# Editing a nanobody against a HicB family protein

Our starting design was a 120-residue nanobody, set with all three CDR loops against a HicB family protein from Peribacillus deserti.

Target: MGGEQMPFYQFYALVEPREDAFFVKFPDIKSCFAEGKTRTEAVTLAEDTLGAYLSFCEDERTEIPEPSSESDIEVIQGTSLVQVQVNTDQYKGRTP

Starting design: QVQLQESGGGLVQPGGSLRLSCAASGSTISDYSMGWYRQDPGKGRELVALIDEYYVIRYAGSVKGRFTISRDNAKNTVYLEMSSLKPEDTAVYYCNAKRLDDSGRLLDFWGQGTQVTVSS

Predicted complex (target, then binder):
């Protein structure tokens, strides 16, 4: 497998239940967040947002933050932590 | 902080086109993720299209290929170009602006909506 050319990133996201939705945000990347009617939908949309953002950073040579470790992230009551993995090659060609 | 005003709705025949505009005031939209949502009669509000501050775009599957979202930060305005309209596109369309503040809290602003009706 030629995995060396597959730019993979992993960032933790916080999942916050809301009245009729789930909100997902990335502590390390404030511009990346999503909302969905189910937890799975919200996380999927957050993954897409993260992938598109990181692809934009690669294209523009913008600095990408280092992901925080699980222990560095405060998880308050009612929220949960999920690790989101993206391959930015899947997002190439999107408008910045 | 941000006020949003939609316009461009109306009555149109199936197959027709409309252009919705969302003029923002009170703050620039350059730092906001902007979106269009719609509420069908008798249903909850659903996502139609999103365009974030980096111009990354997402569409609901039901409108992909027919609708185009765009933003003009200099005019503080977001657009939704709708074509090949179907009766099932009938809804009130809402403009939305979202961002996270420095504390990670969601700032979430909505317009009052504009009616789109697709009928023979």
């Amino acid at each position: 497998m030629g995995g060396e050319q597959m730019p993979f990133y992993q960032f933790y996201a916080l999942v916050e239940p809301r009245e009729d939705a789930f909100f997902v945000k990335f502590p390390d990347i404030k511009s990346c967040f999503a909302e969905g009617k189910t937890r799975t939908e919200a996380v999927t949309l957050a993954e897409d947002t993260l992938g598109a953002y990181l692809s934009f950073c690669e294209d523009e040579r913008t600095e990408i933050p280092e992901p925080s470790s699980e222990s560095d992230i405060e998880v308050i009551q009612g929220t949960s932590l999920v690790q989101v993995q993206v391959n930015t090659d899947q997002y190439k060609g999107r408008t910045p | 902080q941000v006020q949003l005003q939609e316009s461009g709705g109306g009555l149109v025949q199936p197959g027709g086109s409309l252009r919705l505009s969302c003029a923002a005031s009170g703050s620039t939209i350059s730092d906001y993720s902007m979106g269009w949502y719609r509420q069908d009669p008798g249903k909850g509000r659903e996502l139609v299209a999103l365009i974030d501050e980096y111009y990354v775009i997402r569409y609901a599957g039901s409108v992909k290929g027919r609708f185009t979202i765009s933003r003009d930060n200099a005019k503080n305005t977001v657009y939704l170009e709708m074509s090949s309209l179907k009766p099932e596109d009938t809804a009130v369309y809402y403009c939305n602006a979202k961002r996270l503040d420095d504390s990670g809290r969601l700032l979430d602003f909505w317009g009052q909506g504009t009616q789109v009706t697709v009928s023979s």

Every structure and binding change here was computed, not measured. Numbering runs sequentially along each chain rather than by an antibody scheme.

The binder's CDR2 lay mainly along a helical surface, with Y54, V56 and R58 meeting target L45, A52, Y53 and F56. CDR3 covered strand and loop residues, with L100 among target F23, K25, K30 and F33, and K98 paired with target E35. From CDR1, S33 also reached target F33. Each variant was made from the best design so far, which we'll call the working design.

## Y54H and L100Y

We began with Y54H and L100Y, and the predicted verdict was a large loss. Binder Y54 had rested on target S31, Y53 and F56, and L100 on the patch around target F23 and F33. The variant could not be placed reliably, so we had no new contacts to tell us which edit mattered. Neither was kept.

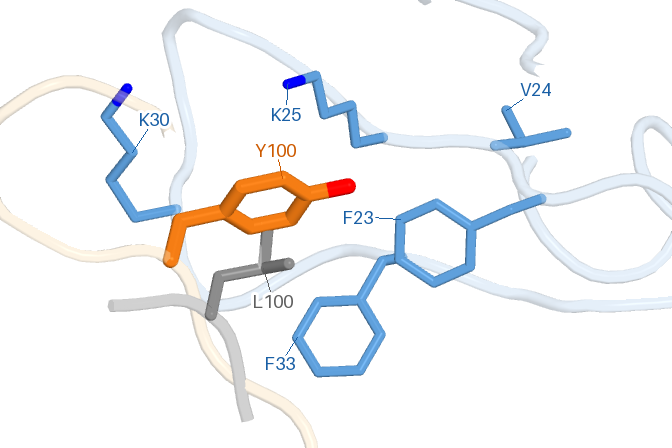
L100Y beside target F23, V24, K25, K30 and F33, with the old side chain gray, the new one orange and the target residues blue. Throughout, dashed lines are the polar contacts of just the one model drawn; the text follows the consensus of the predictions, so the two can differ.

## D101S

With D101S applied, predicted binding went down. Aspartate and serine at this CDR3 position both only grazed target K30, so the contacts did not explain the drop. Perhaps the negative charge had attracted that lysine from a distance. The aspartate stayed.

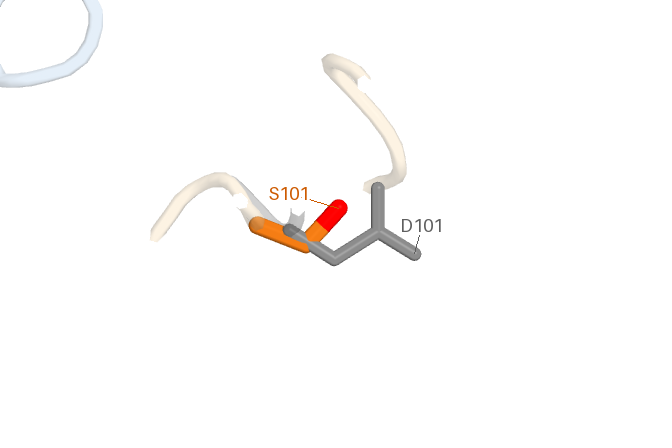
D101S, with no target residue near enough to be drawn.

## R99F

Grafting R99F onto the working design greatly loosened its modelled grip. This CDR3 arginine had merely brushed target F33, yet with phenylalanine no dependable binding arrangement emerged. The arginine may have helped shape the loop, and it was retained.

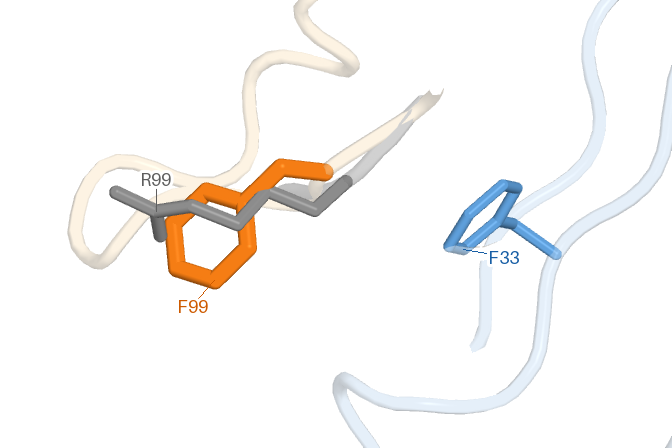
R99F near target F33, with the variant laid onto the earlier design's pose.

## D52N

For D52N, the computed verdict was a gain. In CDR2, the aspartate had made no lasting contact, whereas asparagine hydrogen-bonded to target T49 on the helical surface. Binder Y54 traded packing on target F56 for T49, V56 moved from target A52 to D48, and L100 let go of target K25.

Asparagine is about the size of aspartate, but it is neutral and can donate a hydrogen bond, which plausibly suited a surface carrying the acidic D48. This variant became the working design.

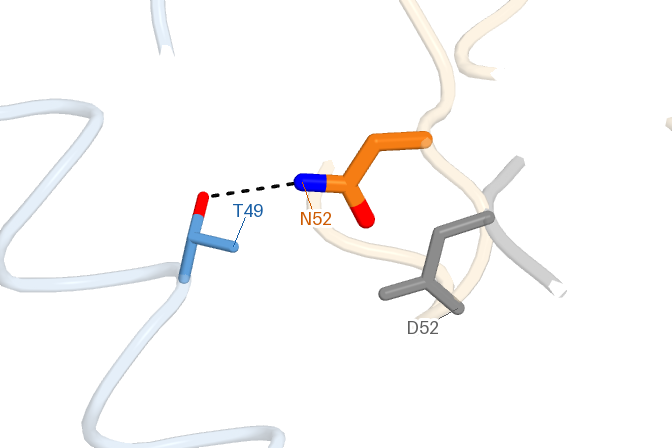
D52N beside target T49.

## Y54R

When Y54R was applied, expected binding fell sharply. The tyrosine had hydrogen-bonded to target S31 and lain against S31, T49 and Y53; arginine kept only target Y53. The binder shifted, picking up some packing through V56 and L100 but losing the bond from N52 to target T49, along with packing on target D48 and P96. A flexible, charged chain seemed a poor substitute for the ring, and it was dropped.

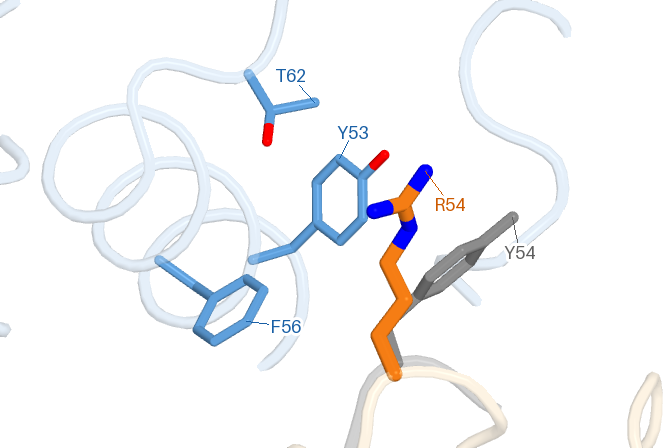
Y54R with target Y53, F56 and T62, the old binder laid onto the new pose.

## S33V and E53Q

Adding S33V and E53Q greatly improved the predicted grip. Valine sat against target F33 as serine had, offering a more hydrophobic surface. Binder E53 had only skimmed target S31 and F33, but glutamine hydrogen-bonded to the S31 backbone. Elsewhere, binder Y54 gained target A52, L100 regained target K25 and L106 reached target F33, while K98 lost its salt bridge to target E35.

Both edits made chemical sense, and we could not divide the credit. Both entered the working design.

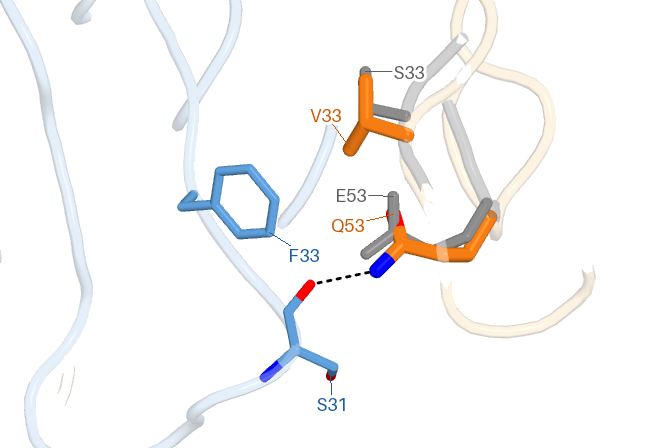
E53Q and S33V beside target S31 and F33.

## Q53E and R99T

Next came Q53E with R99T, and the modelled verdict was a large loss. Glutamate gave up the bond to the backbone of target S31, possibly because it lacks glutamine's donor group. Threonine, like arginine, hardly met target F33. Binder K98 recovered its salt bridge, but K98, Y54 and L100 all lost packing. This fitted a useful role for Q53, though R99T could also have hurt. Both edits were discarded.

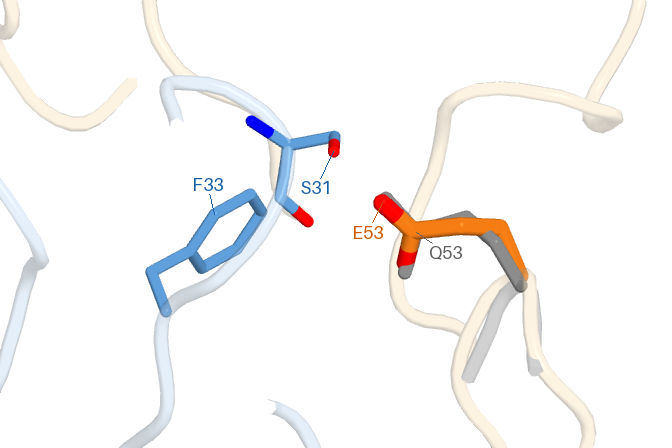
Q53E beside target S31 and F33.

## Q53Y and G104P

With Q53Y and G104P in place, computed binding dropped steeply. Binder Q53 had bonded to the backbone of target S31, and the backbone of G104 to target K25. The variant had no trustworthy placement. Tyrosine is bulky, while proline restricts the backbone and removes its NH, so either might have been disruptive. Neither went forward.

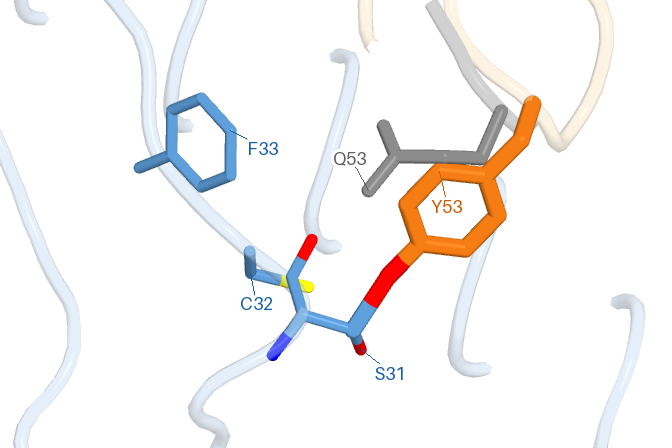
Q53Y with target S31, C32 and F33.

## R99K and L106Y

Grafting on R99K and L106Y loosened the predicted grip. Lysine remained at the fringe of target F33. Tyrosine kept the leucine's contacts with target F23 and F33 and added R18, but binder L100 lost target F23. The larger ring may have crowded that neighbour, although the lysine could not be ruled out. The working design stood.

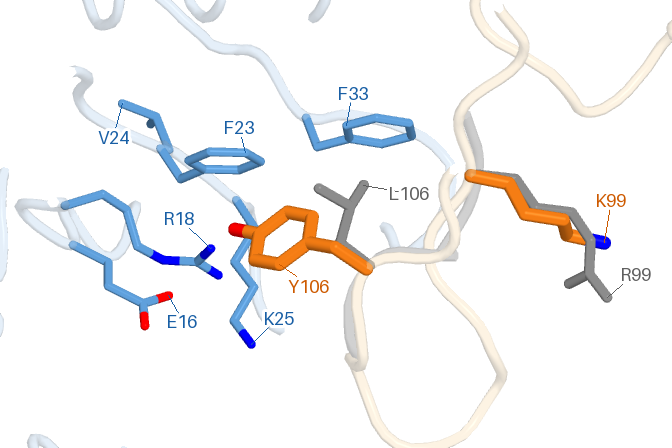
L106Y and R99K with target E16, R18, F23, V24, K25 and F33.

## R58D and L106G

For R58D with L106G, the predicted verdict was a heavy loss. Binder R58 had leaned on target L45 and formed a salt bridge with D48; aspartate kept the packing but put a like charge near that acid. Glycine removed the leucine's cover of target F23 and F33, leaving a faint touch on R18.

Binder L50 also came off target L45, and K98 left target F33 to pair with E35. Either edit offered a plausible cause, and both were set aside.

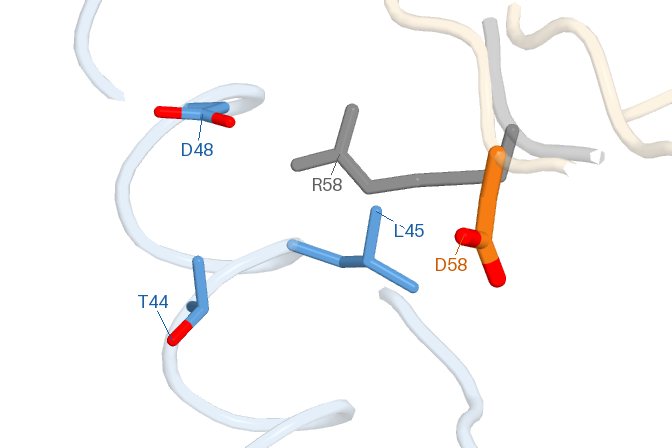
R58D beside target T44, L45 and D48.

## V33Q and G104F

Once V33Q and G104F were applied, modelled binding went up. Glutamine lay against target F33, as valine had. Phenylalanine preserved the glycine's backbone bond to target K25 and added packing on P27 and K30, although binder L100 slipped off target K25.

A proline ring and a lysine's carbon chain both offer nonpolar surface, so the new packing was an appealing explanation, but it was not isolated. Both edits joined the working design.

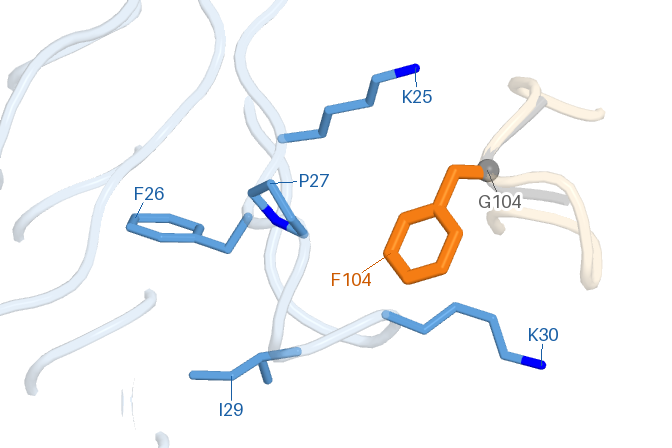
G104F with target K25, F26, P27, I29 and K30.

## Y54N and K98L

Introducing Y54N and K98L severely weakened the expected grip. By now binder Y54 hydrogen-bonded to target S31 and nestled against S31, A52, Y53 and F56, while K98 rested on target F33. The variant's position was too uncertain to read new contacts. Losing the ring may have mattered, as may losing the lysine, and neither edit was kept.

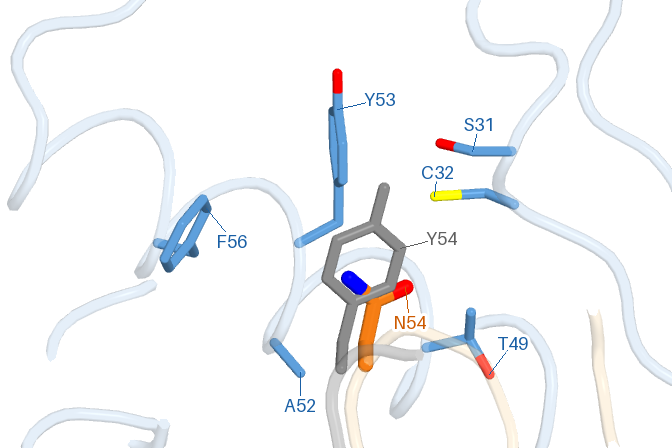
Y54N with target S31, C32, T49, A52, Y53 and F56.

## Y54H and Y55W

For Y54H with Y55W, the computed verdict was neutral. Histidine kept the hydrogen bond to target S31, added one to its backbone, and packed against S31, T49 and Y53, giving up A52 and F56. Tryptophan met target P96 just as tyrosine had. The added bond may have offset the smaller ring at position 54. The working design did not change.

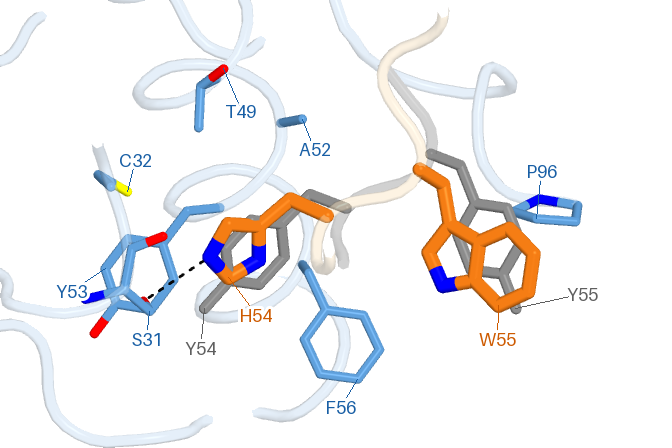
Y54H and Y55W with target S31, C32, T49, A52, Y53, F56 and P96.

## R58H and L100M

With R58H and L100M applied, predicted binding declined. Histidine stayed on target L45 but exchanged the salt bridge to D48 for a hydrogen bond and packing with target E41. Methionine matched leucine's contacts with target F23, K30 and F33, while binder F104 lost its backbone bond to target K25. A shorter, mostly neutral histidine may have been a weak replacement for arginine, though methionine could have contributed. Both were dropped.

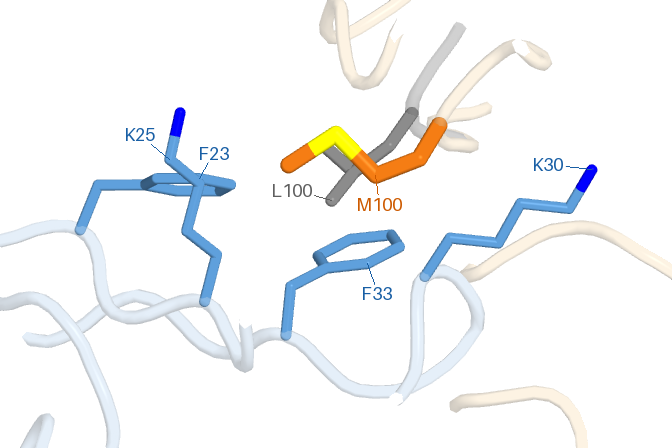
L100M among target F23, K25, K30 and F33.

## Y54H

Grafting Y54H alone left the modelled grip about the same. Histidine again bonded to target S31 and its backbone and packed against S31 and Y53, without tyrosine's reach to A52 and F56. A smaller polar ring apparently sufficed, though tyrosine stayed. Looking back, this cast suspicion on L100Y in our first variant, with the caution that the surrounding design had since changed.

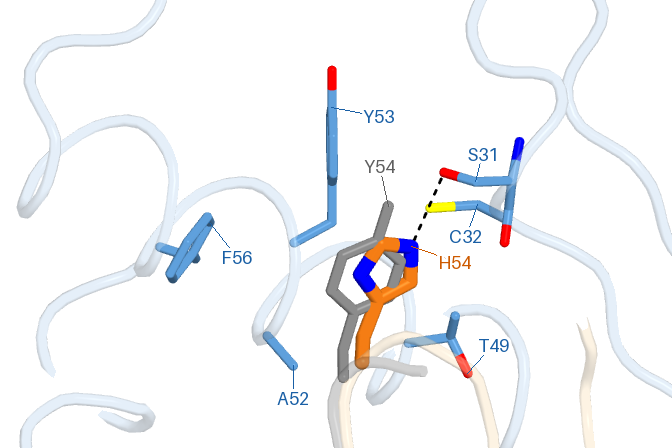
Y54H with target S31, C32, T49, A52, Y53 and F56.

## Y54E

For Y54E, the predicted verdict was a large loss. Glutamate still met target Y53 and F56 but lost S31 and A52. Its binder neighbours suffered too: N52 and Q53 lost their hydrogen bonds, and V56 came off target D48. Taken with arginine and histidine, this suggested that the site preferred a hydrogen-bonding ring to a charged chain of either sign. The edit was discarded.

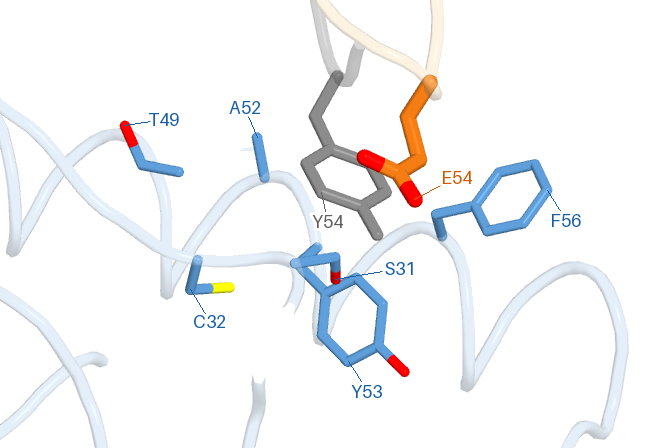
Y54E with target S31, C32, T49, A52, Y53 and F56.

## Q33V and R105E

When Q33V and R105E were applied, expected binding stayed roughly flat. Valine and glutamine both lay on target F33. Binder R105 had held no steady contact, and glutamate scarcely reached target K25. This hinted that G104F had driven the earlier gain, unless the present edits cancelled each other. Neither was adopted.

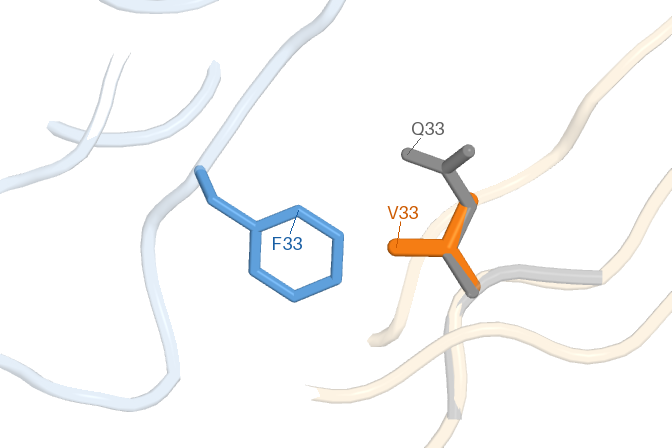
Q33V beside target F33.

## D102F

Adding D102F left the computed grip essentially unchanged. The aspartate had formed a salt bridge with target K30, which phenylalanine only grazed, and binder F104 lost its backbone bond to target K25. The contacts did not explain why these losses cost so little. The aspartate remained.

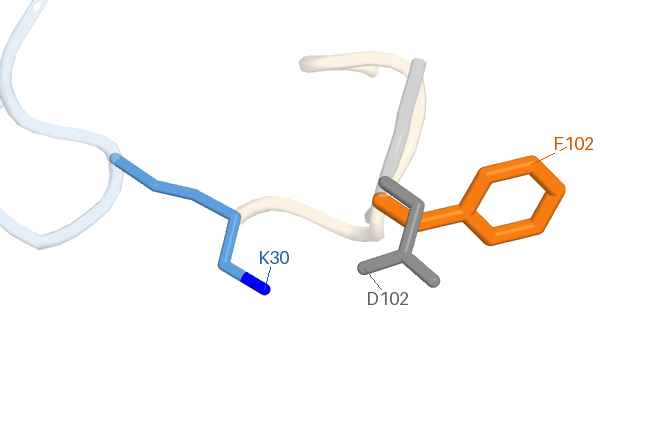
D102F beside target K30.

## The design with S33Q, D52N, E53Q and G104F

The best design overall was the one reached with V33Q and G104F. It differed from the start by S33Q, D52N, E53Q and G104F, and it was predicted to bind far better, with a confidently modelled interface.

Final design: QVQLQESGGGLVQPGGSLRLSCAASGSTISDYQMGWYRQDPGKGRELVALINQYYVIRYAGSVKGRFTISRDNAKNTVYLEMSSLKPEDTAVYYCNAKRLDDSFRLLDFWGQGTQVTVSS

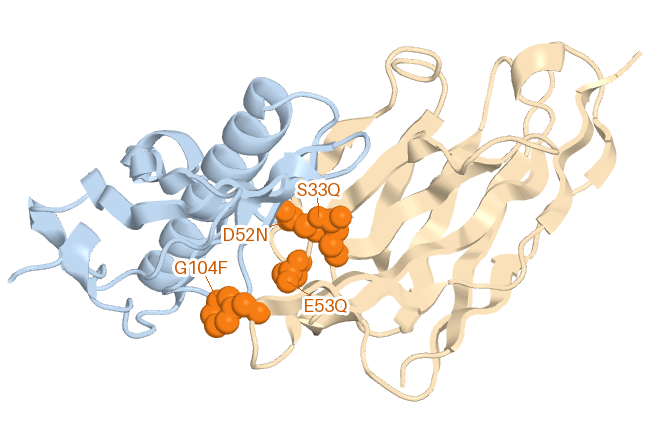
The whole final complex, with the target pale blue, the binder pale orange and the side chains that differ from the start as orange spheres.

So what did this target want? Along its helical surface and the nearby S31, the predictions favored a CDR2 with neutral amides at 52 and 53, bonding to target T49 and the S31 backbone. They favored a polar ring at binder 54, either tyrosine or histidine, and arginine at 58, within reach of target D48. Across target F23 and F33, they favored the binder's leucines at 100 and 106, with valine or glutamine at 33. Beside target P27 and K30, they favored phenylalanine at binder 104. Of these preferences, only those at 52 and 54 were tested by single edits.

The predictions argued against acids at binder 52 through 54 and at 58, arginine at 54, phenylalanine at 99 and serine at 101. Variants that replaced either leucine or put proline at 104 also fared worse, always alongside another edit. Salt bridges from binder K98 and D102 appeared dispensable. Above all, the predictions favored uncharged hydrogen-bonding side chains in the middle of CDR2 and nonpolar cover from CDR3.